The surface we are looking at is mostly helical, and it belongs to a tetratricopeptide repeat protein from Cytophagales. It offers a patch of phenylalanines, leucines and tyrosines, with charged residues alongside. A 92-residue minibinder covers it with its first two helices.

Here is the target: MNQDRINQLKKFIEEDPNDPFPKYALALEHLKDNKTISRQLFEELLEKHPDYLGTYYHAAALFAELDEFDIAEDIYKRGIDQAKNQKDAHSLKELQSAYLNFQFEN

And here is the starting binder: SEEDEAWLAALQLLALIKRVAGPNDGLVPEVKRIFEEFIRNGGRPSPEFVRKLEDVVDRLGERIDDESARAVLSNLKEKFGAALRRLERRAQ

Predicted complex (target, then binder):
């Protein structure tokens, strides 16, 4: 966790609250040390910015780590559908691979 | 660490672009896309990732005359250069 990055990301959020990018980056900053904050940010991103593909991989992994397996599976499936809708082959491949690993481990 | 340095430097570059060229400048979405690719690669920057950021630094530098902005930009270029040298050592 890096405080200088967090401060800069908070400034970006203040400047444009409708931009998903700094919320996504901020969720990643808190991922190891403040999972409650990361969870809240990912939930907001999933609700308000379902077309922002970056969210799905990391949010699903967090919920799986928290033993929220039903929620994690739903997020993987939603991300795969969204990547297909956007025709984003790279994101689709990453999400499909991550989902398979999730199913194997859980 | 290299990921920490690359992350912070990319955010500082984005802030500088917004300040000197405006929040709607075409470099803004470009840097965001580069950063998102970095995150998708597990937060491990590649030499290509760093070279893309250096290219943005150079292109912004051609467009500004602000002395304090140039100093920040020069510092960012230096950080990206150091990161690139470390990444190239690791690839060996």
């Amino acid at each position: 966790m890096n405080q200088d990055r967090i401060n800069q990301l908070k400034k970006f959020i203040e400047e444009d609250p409708n931009d998903p990018f700094p919320k996504y980056a901020l969720a990643l900053e808190h991922l190891k040390d403040n999972k409650t904050i990361s969870r809240q940010l990912f939930e907001e991103l999933l609700e308000k910015h379902p077309d922002y593909l970056g969210t799905y991989y990391h949010a699903a992994a967090l919920f799986a780590e928290l033993d929220e397996f039903d929620i994690a599976e739903d997020i993987y499936k939603r991300g795969i559908d969204q990547a297909k809708n956007q025709k984003d082959a790279h994101s689709l491949k990453e999400l499909q691979s991550a989902y398979l690993n999730f199913q194997f481990e859980n | 660490s290299e990921e920490d340095e690359a992350w912070l430097a990319a955010l500082q570059l984005l802030a500088l672009i917004k300040r000197v060229a405006g929040p709607n400048d075409g470099l803004v979405p470009e840097v965001k896309r580069i950063f998102e690719e970095f995150i998708r690669n597990g937060g491990r920057p590649s030499p290509e990732f760093v070279r893309k950021l250096e290219d943005v630094v150079d292109r912004l530098g051609e467009r500004i005359d602000d002395e304090s902005a140039r100093a920040v930009l020069s510092n960012l270029k230096e950080k990206f250069g150091a990161a690139l040298r470390r990444l190239e050592r690791r690839a060996q």

Every structure and binding outcome you will meet is a computational estimate, and none has been measured. Each mutant is made from, and compared with, the best design so far, which we call the template.

## W7F

We begin in the binder's first helix, where Trp7 rests against the target's Arg5 and Glu29. With phenylalanine here, predicted affinity decreases sharply, so we keep the starting template. No reliable bound structure emerges. Perhaps the smaller ring cannot cover the surface that the indole does.

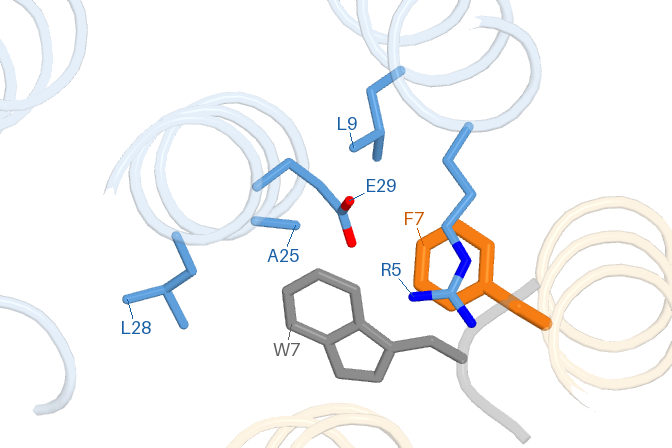
W7F near the target's Arg5 and Glu29, with the old side chain in gray, the new one in orange and target residues in blue. Dashes in these pictures mark polar contacts in a single prediction; the description keeps to bonds found in a majority of the models.

## R40K

In the second helix, binder Arg40, which touches the target's His90, becomes lysine. R40K is a predicted loss for binding, and we leave it behind. Lysine forms a salt bridge with target Glu94 but gives up His90. Positive charge alone seems insufficient; arginine's broad, flat end may matter.

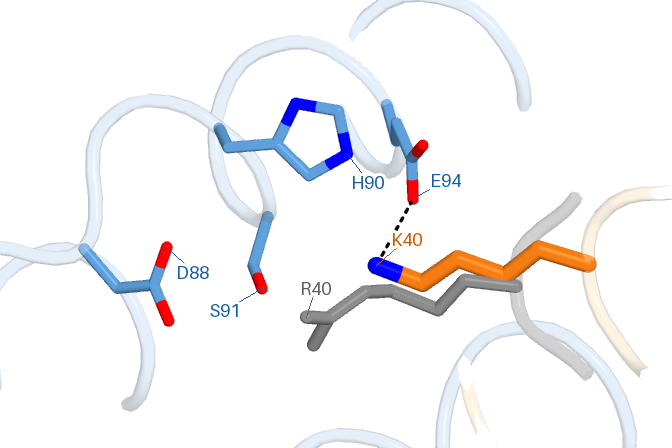
R40K beside the target's His90 and Glu94.

## F35K

Binder Phe35, also in the second helix, lies against the target's Phe21. With lysine in its place, affinity is estimated to be far lower than the template's. The binder cannot be placed with confidence, plausibly because a flexible, charged chain is a poor partner for that hydrophobic ring.

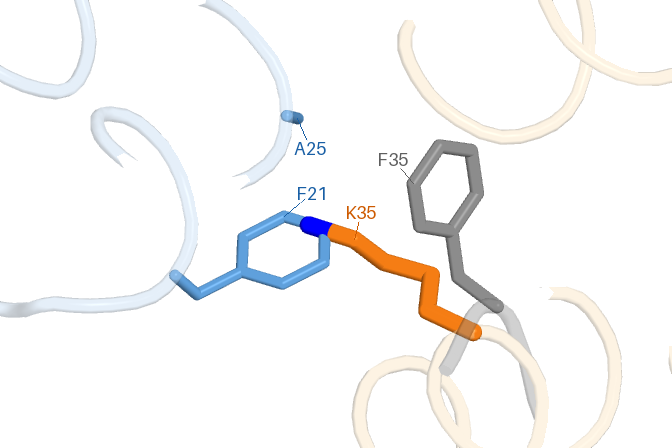
F35K, laid onto the template's pose, with the target's Phe21 and Ala25.

## R70A

Now alanine replaces Arg70, in the binder's fourth helix, which has no lasting contact with the target. This mutant is expected to keep roughly the template's affinity, and the template stays. Alanine makes no lasting contact either, as fits a position away from the interface.

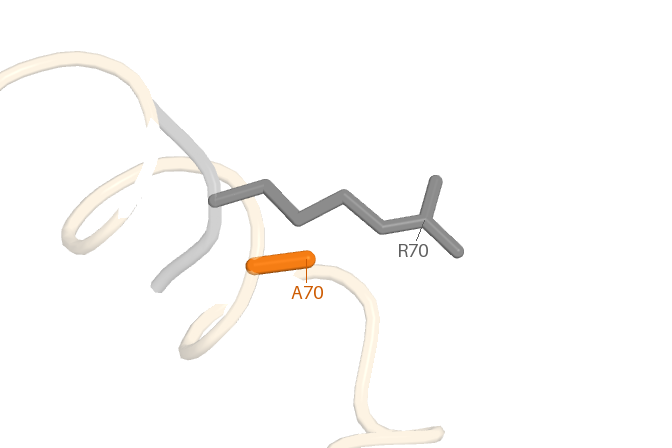
R70A, with no target residue near enough to draw.

## A15L

Back in the first helix, binder Ala15 sits against the target's Phe12. A15L is predicted to be strongly detrimental to binding, so alanine stays. We have no dependable structure to inspect, but leucine probably needs more room than this spot provides, however well its chemistry suits a ring.

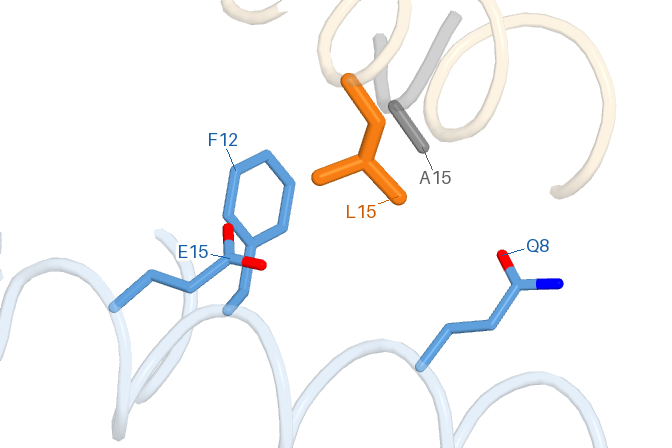
A15L with the target's Gln8, Phe12 and Glu15.

## L8Q

Leu8, in the same binder helix, leans on the target's Asp4 and Arg5. When it becomes glutamine, computed affinity drops steeply, and no convincing complex forms. Charged residues have nonpolar carbons too, and leucine may cover these better than a polar amide can.

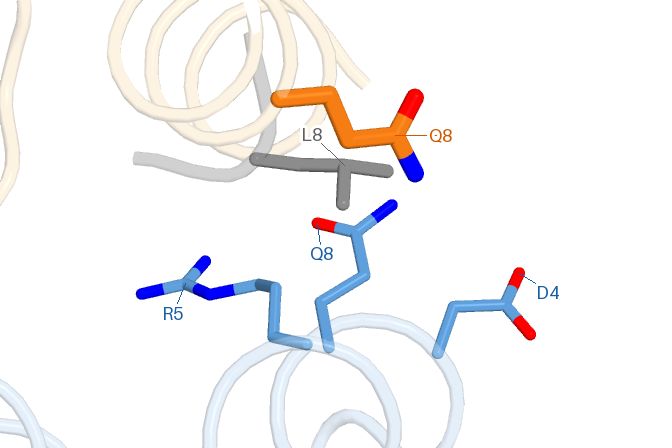
L8Q beside the target's Asp4, Arg5 and Gln8.

## L14E

Further along that helix, binder Leu14 touches both Phe12 and Phe21 of the target. Changing it to glutamate is a large predicted loss for binding. The bound arrangement becomes uncertain, likely because burying a carboxylate against aromatic rings strips away its water and offers little in return.

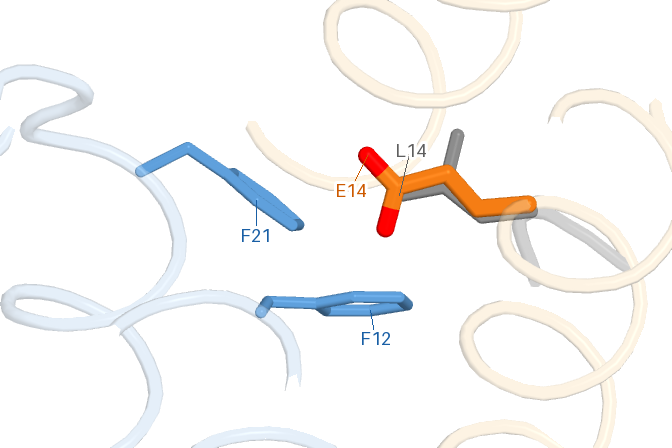
L14E, superimposed on the template's pose, with the target's Phe12 and Phe21.

## L8K

We return to binder Leu8, still against the target's Asp4 and Arg5, and try lysine. Affinity is estimated to be far below the template's, with no trustworthy pose. Lysine could in principle pair with Asp4, but taken with glutamine, the result suggests that this position needs nonpolar packing.

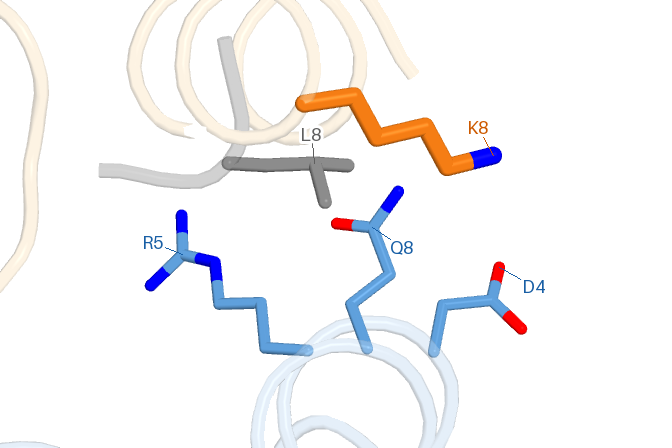
L8K with the target's Asp4, Arg5 and Gln8.

## E78Q

Glu78, in the binder's fourth helix, has no steady partner on the target. The glutamine mutant is expected to bind about as well as the template, which remains the starting design. Glutamine finds no partner either, and although binder Trp7 loses touch with target Glu29, that appears to cost little.

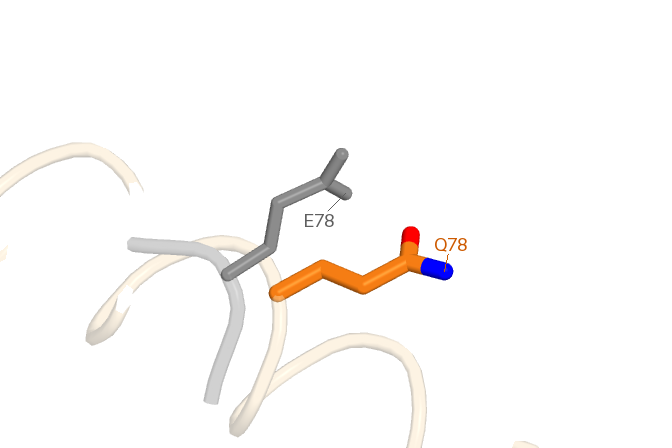
E78Q, with no target residue close enough to show.

## I39V

Binder Ile39, in the second helix, meets the target's Tyr24 and Leu28, and valine shortens it by one carbon. I39V is predicted to be beneficial for binding, and this mutant becomes our template. Valine keeps Leu28 and trades Tyr24 for the target's His58, while binder Arg40 gains a salt bridge to target Glu94. The trim may let this part of the helix settle differently.

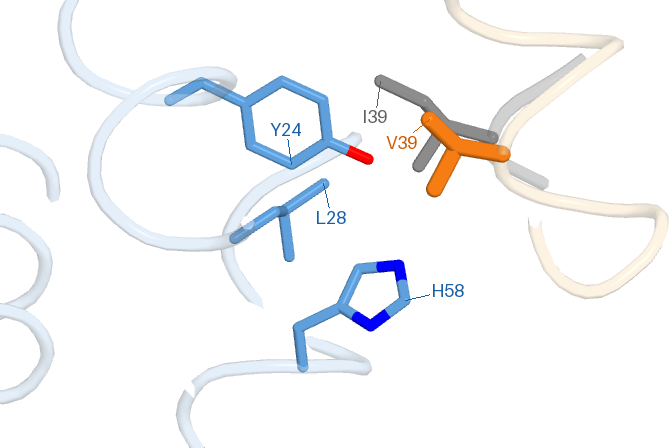
I39V among the target's Tyr24, Leu28 and His58.

## K18S

In the new template, Lys18 of the first helix only grazes the target's Phe12, Glu15 and Asp19. With serine there, modelled affinity decreases greatly, so lysine stays. Serine makes no steady contact, and binder Asp4, Trp7 and Arg40 each lose some packing. Lysine's light contacts hardly explain so large an effect, though longer-range attraction to the two acidic residues might contribute.

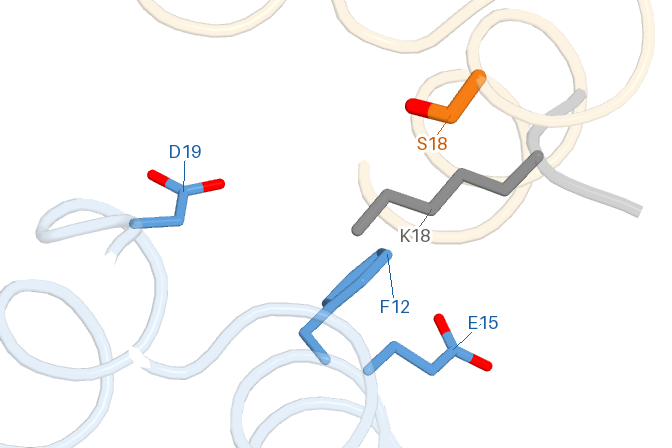
K18S near the target's Phe12, Glu15 and Asp19.

## A15G

Next, glycine replaces binder Ala15, removing the methyl group that faces the target's Phe12. A15G is a predicted loss for binding and is set aside. Glycine scarcely reaches the ring, and binder Asp4 loses its backbone hydrogen bond to target Arg5. Recalling leucine, we can infer that a methyl is about the size that fits; glycine may also loosen the helix.

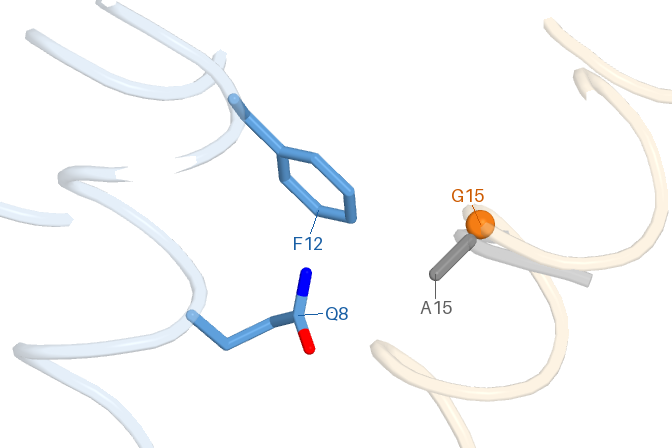
A15G with the target's Gln8 and Phe12.

## L14Q

Binder Leu14, against the target's Phe12 and Phe21, now becomes glutamine. Estimated affinity is much lower than the template's, and the binder has no well-defined placement. So glutamate's charge was probably not the whole problem: these rings seem to need a hydrophobic partner.

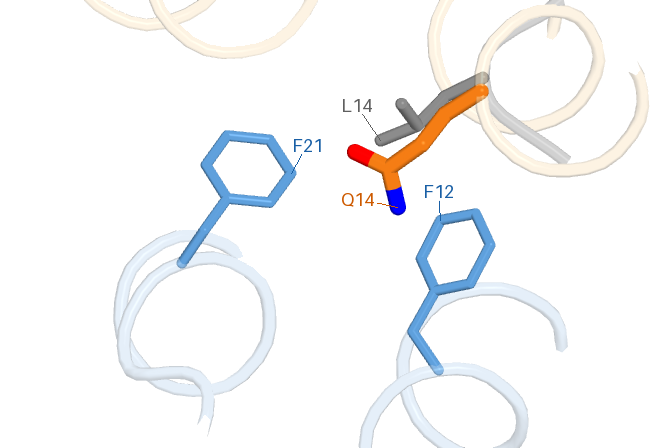
L14Q beside the target's Phe12 and Phe21.

## R40Y

Binder Arg40 now hydrogen-bonds to the target's His90 and pairs with its Glu94. The tyrosine mutant is expected to keep about the same affinity, and we stay with arginine. Tyrosine hydrogen-bonds to the backbone of target Leu53 and Gly54, and lies against Gly54 and Glu94. A large, flat, hydrogen-bonding group may be what it shares with arginine and what lysine lacks.

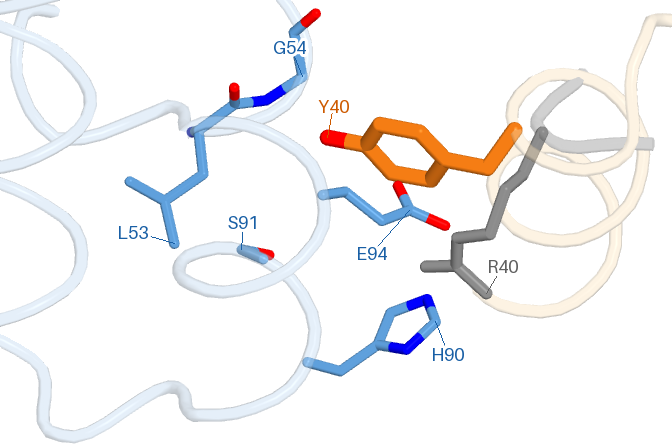
R40Y with the target's Leu53, Gly54, His90 and Glu94.

## F35Y

Here we add a hydroxyl to binder Phe35, the ring against the target's Phe21. F35Y is predicted to benefit binding, and it joins I39V in the template. Tyrosine keeps the Phe21 contact, and binder Glu36 gains packing against target Tyr24, while binder Asp4, Trp7 and Arg40 lose some. Keeping a ring likely matters, but the hydroxyl shows no hydrogen bond to the target, so the gain is not clearly explained.

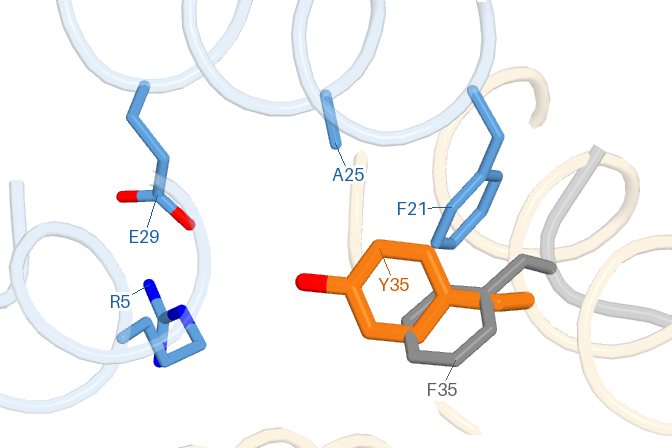
F35Y with the target's Arg5, Phe21, Ala25 and Glu29.

## L11M

Leu11, in the binder's first helix, nestles among the target's Arg5, Leu9, Phe12 and Phe21. With methionine, predicted affinity falls a long way, so leucine stays. Methionine holds only the phenylalanines, and the binder shifts: its Asp4 and Trp7 find new partners, but its Leu8 leaves target Asp4 and Arg5, and its Leu14 leaves Phe12. Leucine's branched shape seems to matter as well as its hydrophobicity.

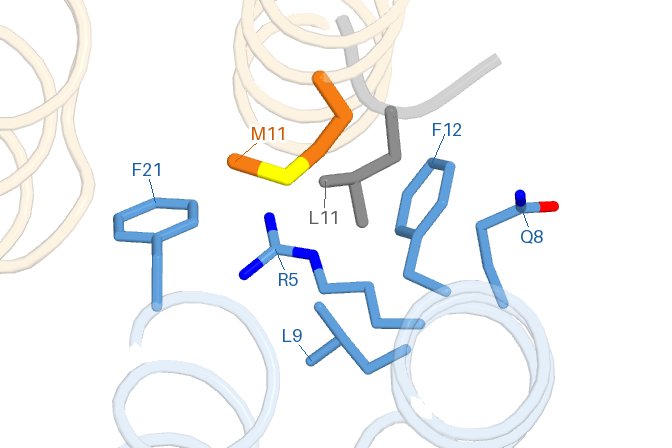
L11M among the target's Arg5, Leu9, Phe12 and Phe21.

## V39Y

Binder Val39, which in this template touches the target's Leu28, becomes tyrosine. V39Y is predicted to be roughly binding-neutral, and valine stays. Tyrosine keeps Leu28 and hydrogen-bonds to target Glu29, but packing is lost between binder Trp7 and target Arg5, and between binder Glu36 and target Tyr52. These effects may cancel, and smallness alone seems not to explain valine's advantage over isoleucine.

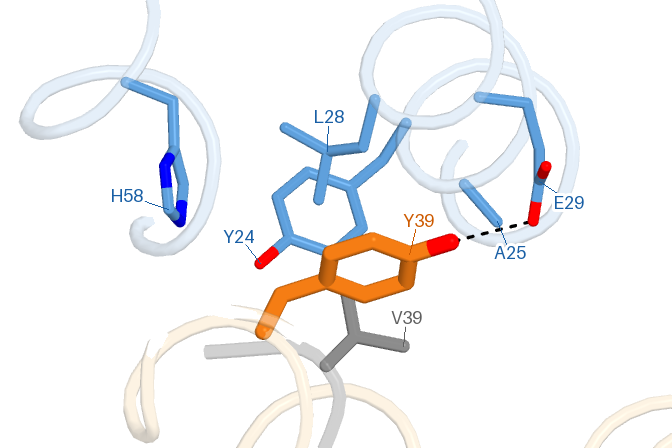
V39Y near the target's Tyr24, Leu28, Glu29 and His58.

## What this target wants

The best design carries I39V/F35Y. It has a confidently modelled interface and is predicted to bind far better than the start.

Here is its sequence: SEEDEAWLAALQLLALIKRVAGPNDGLVPEVKRIYEEFVRNGGRPSPEFVRKLEDVVDRLGERIDDESARAVLSNLKEKFGAALRRLERRAQ

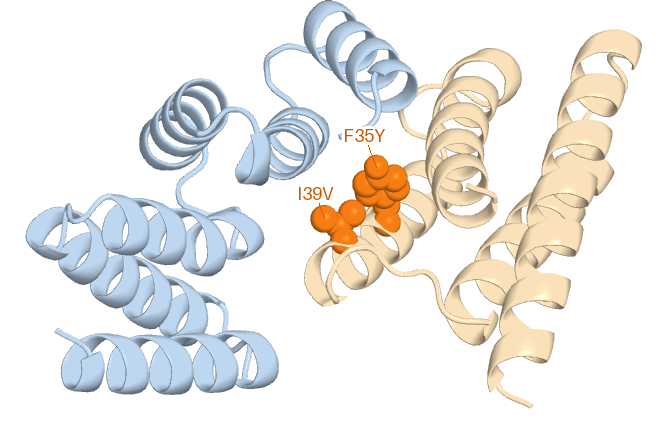
The whole final complex, with the target in pale blue, the binder in pale orange and the I39V/F35Y side chains as orange spheres.

On the binder's first helix, the predictions favor a closely fitted nonpolar face: tryptophan at 7 and leucine at 8 against the target's Arg5, leucines at 11 and 14 against its Phe12 and Phe21, and alanine at 15. Lysine is preferred to serine at 18.

On the second helix, they favor an aromatic ring at 35, preferably tyrosine, against target Phe21; valine or tyrosine at 39, against Leu28; and arginine or tyrosine at 40, near Glu94. Binder Asp4 and Lys32 form salt bridges with target Arg5 and Asp19, and binder Glu36 hydrogen-bonds to target Tyr52, though none of these was varied. The changes tried on the fourth helix make little predicted difference.

What the predictions tell us to avoid is a polar or charged side chain at binder position 8 or 14, lysine at 35 or 40, and changes of size or shape at 7, 11 and 15, even ones that look conservative.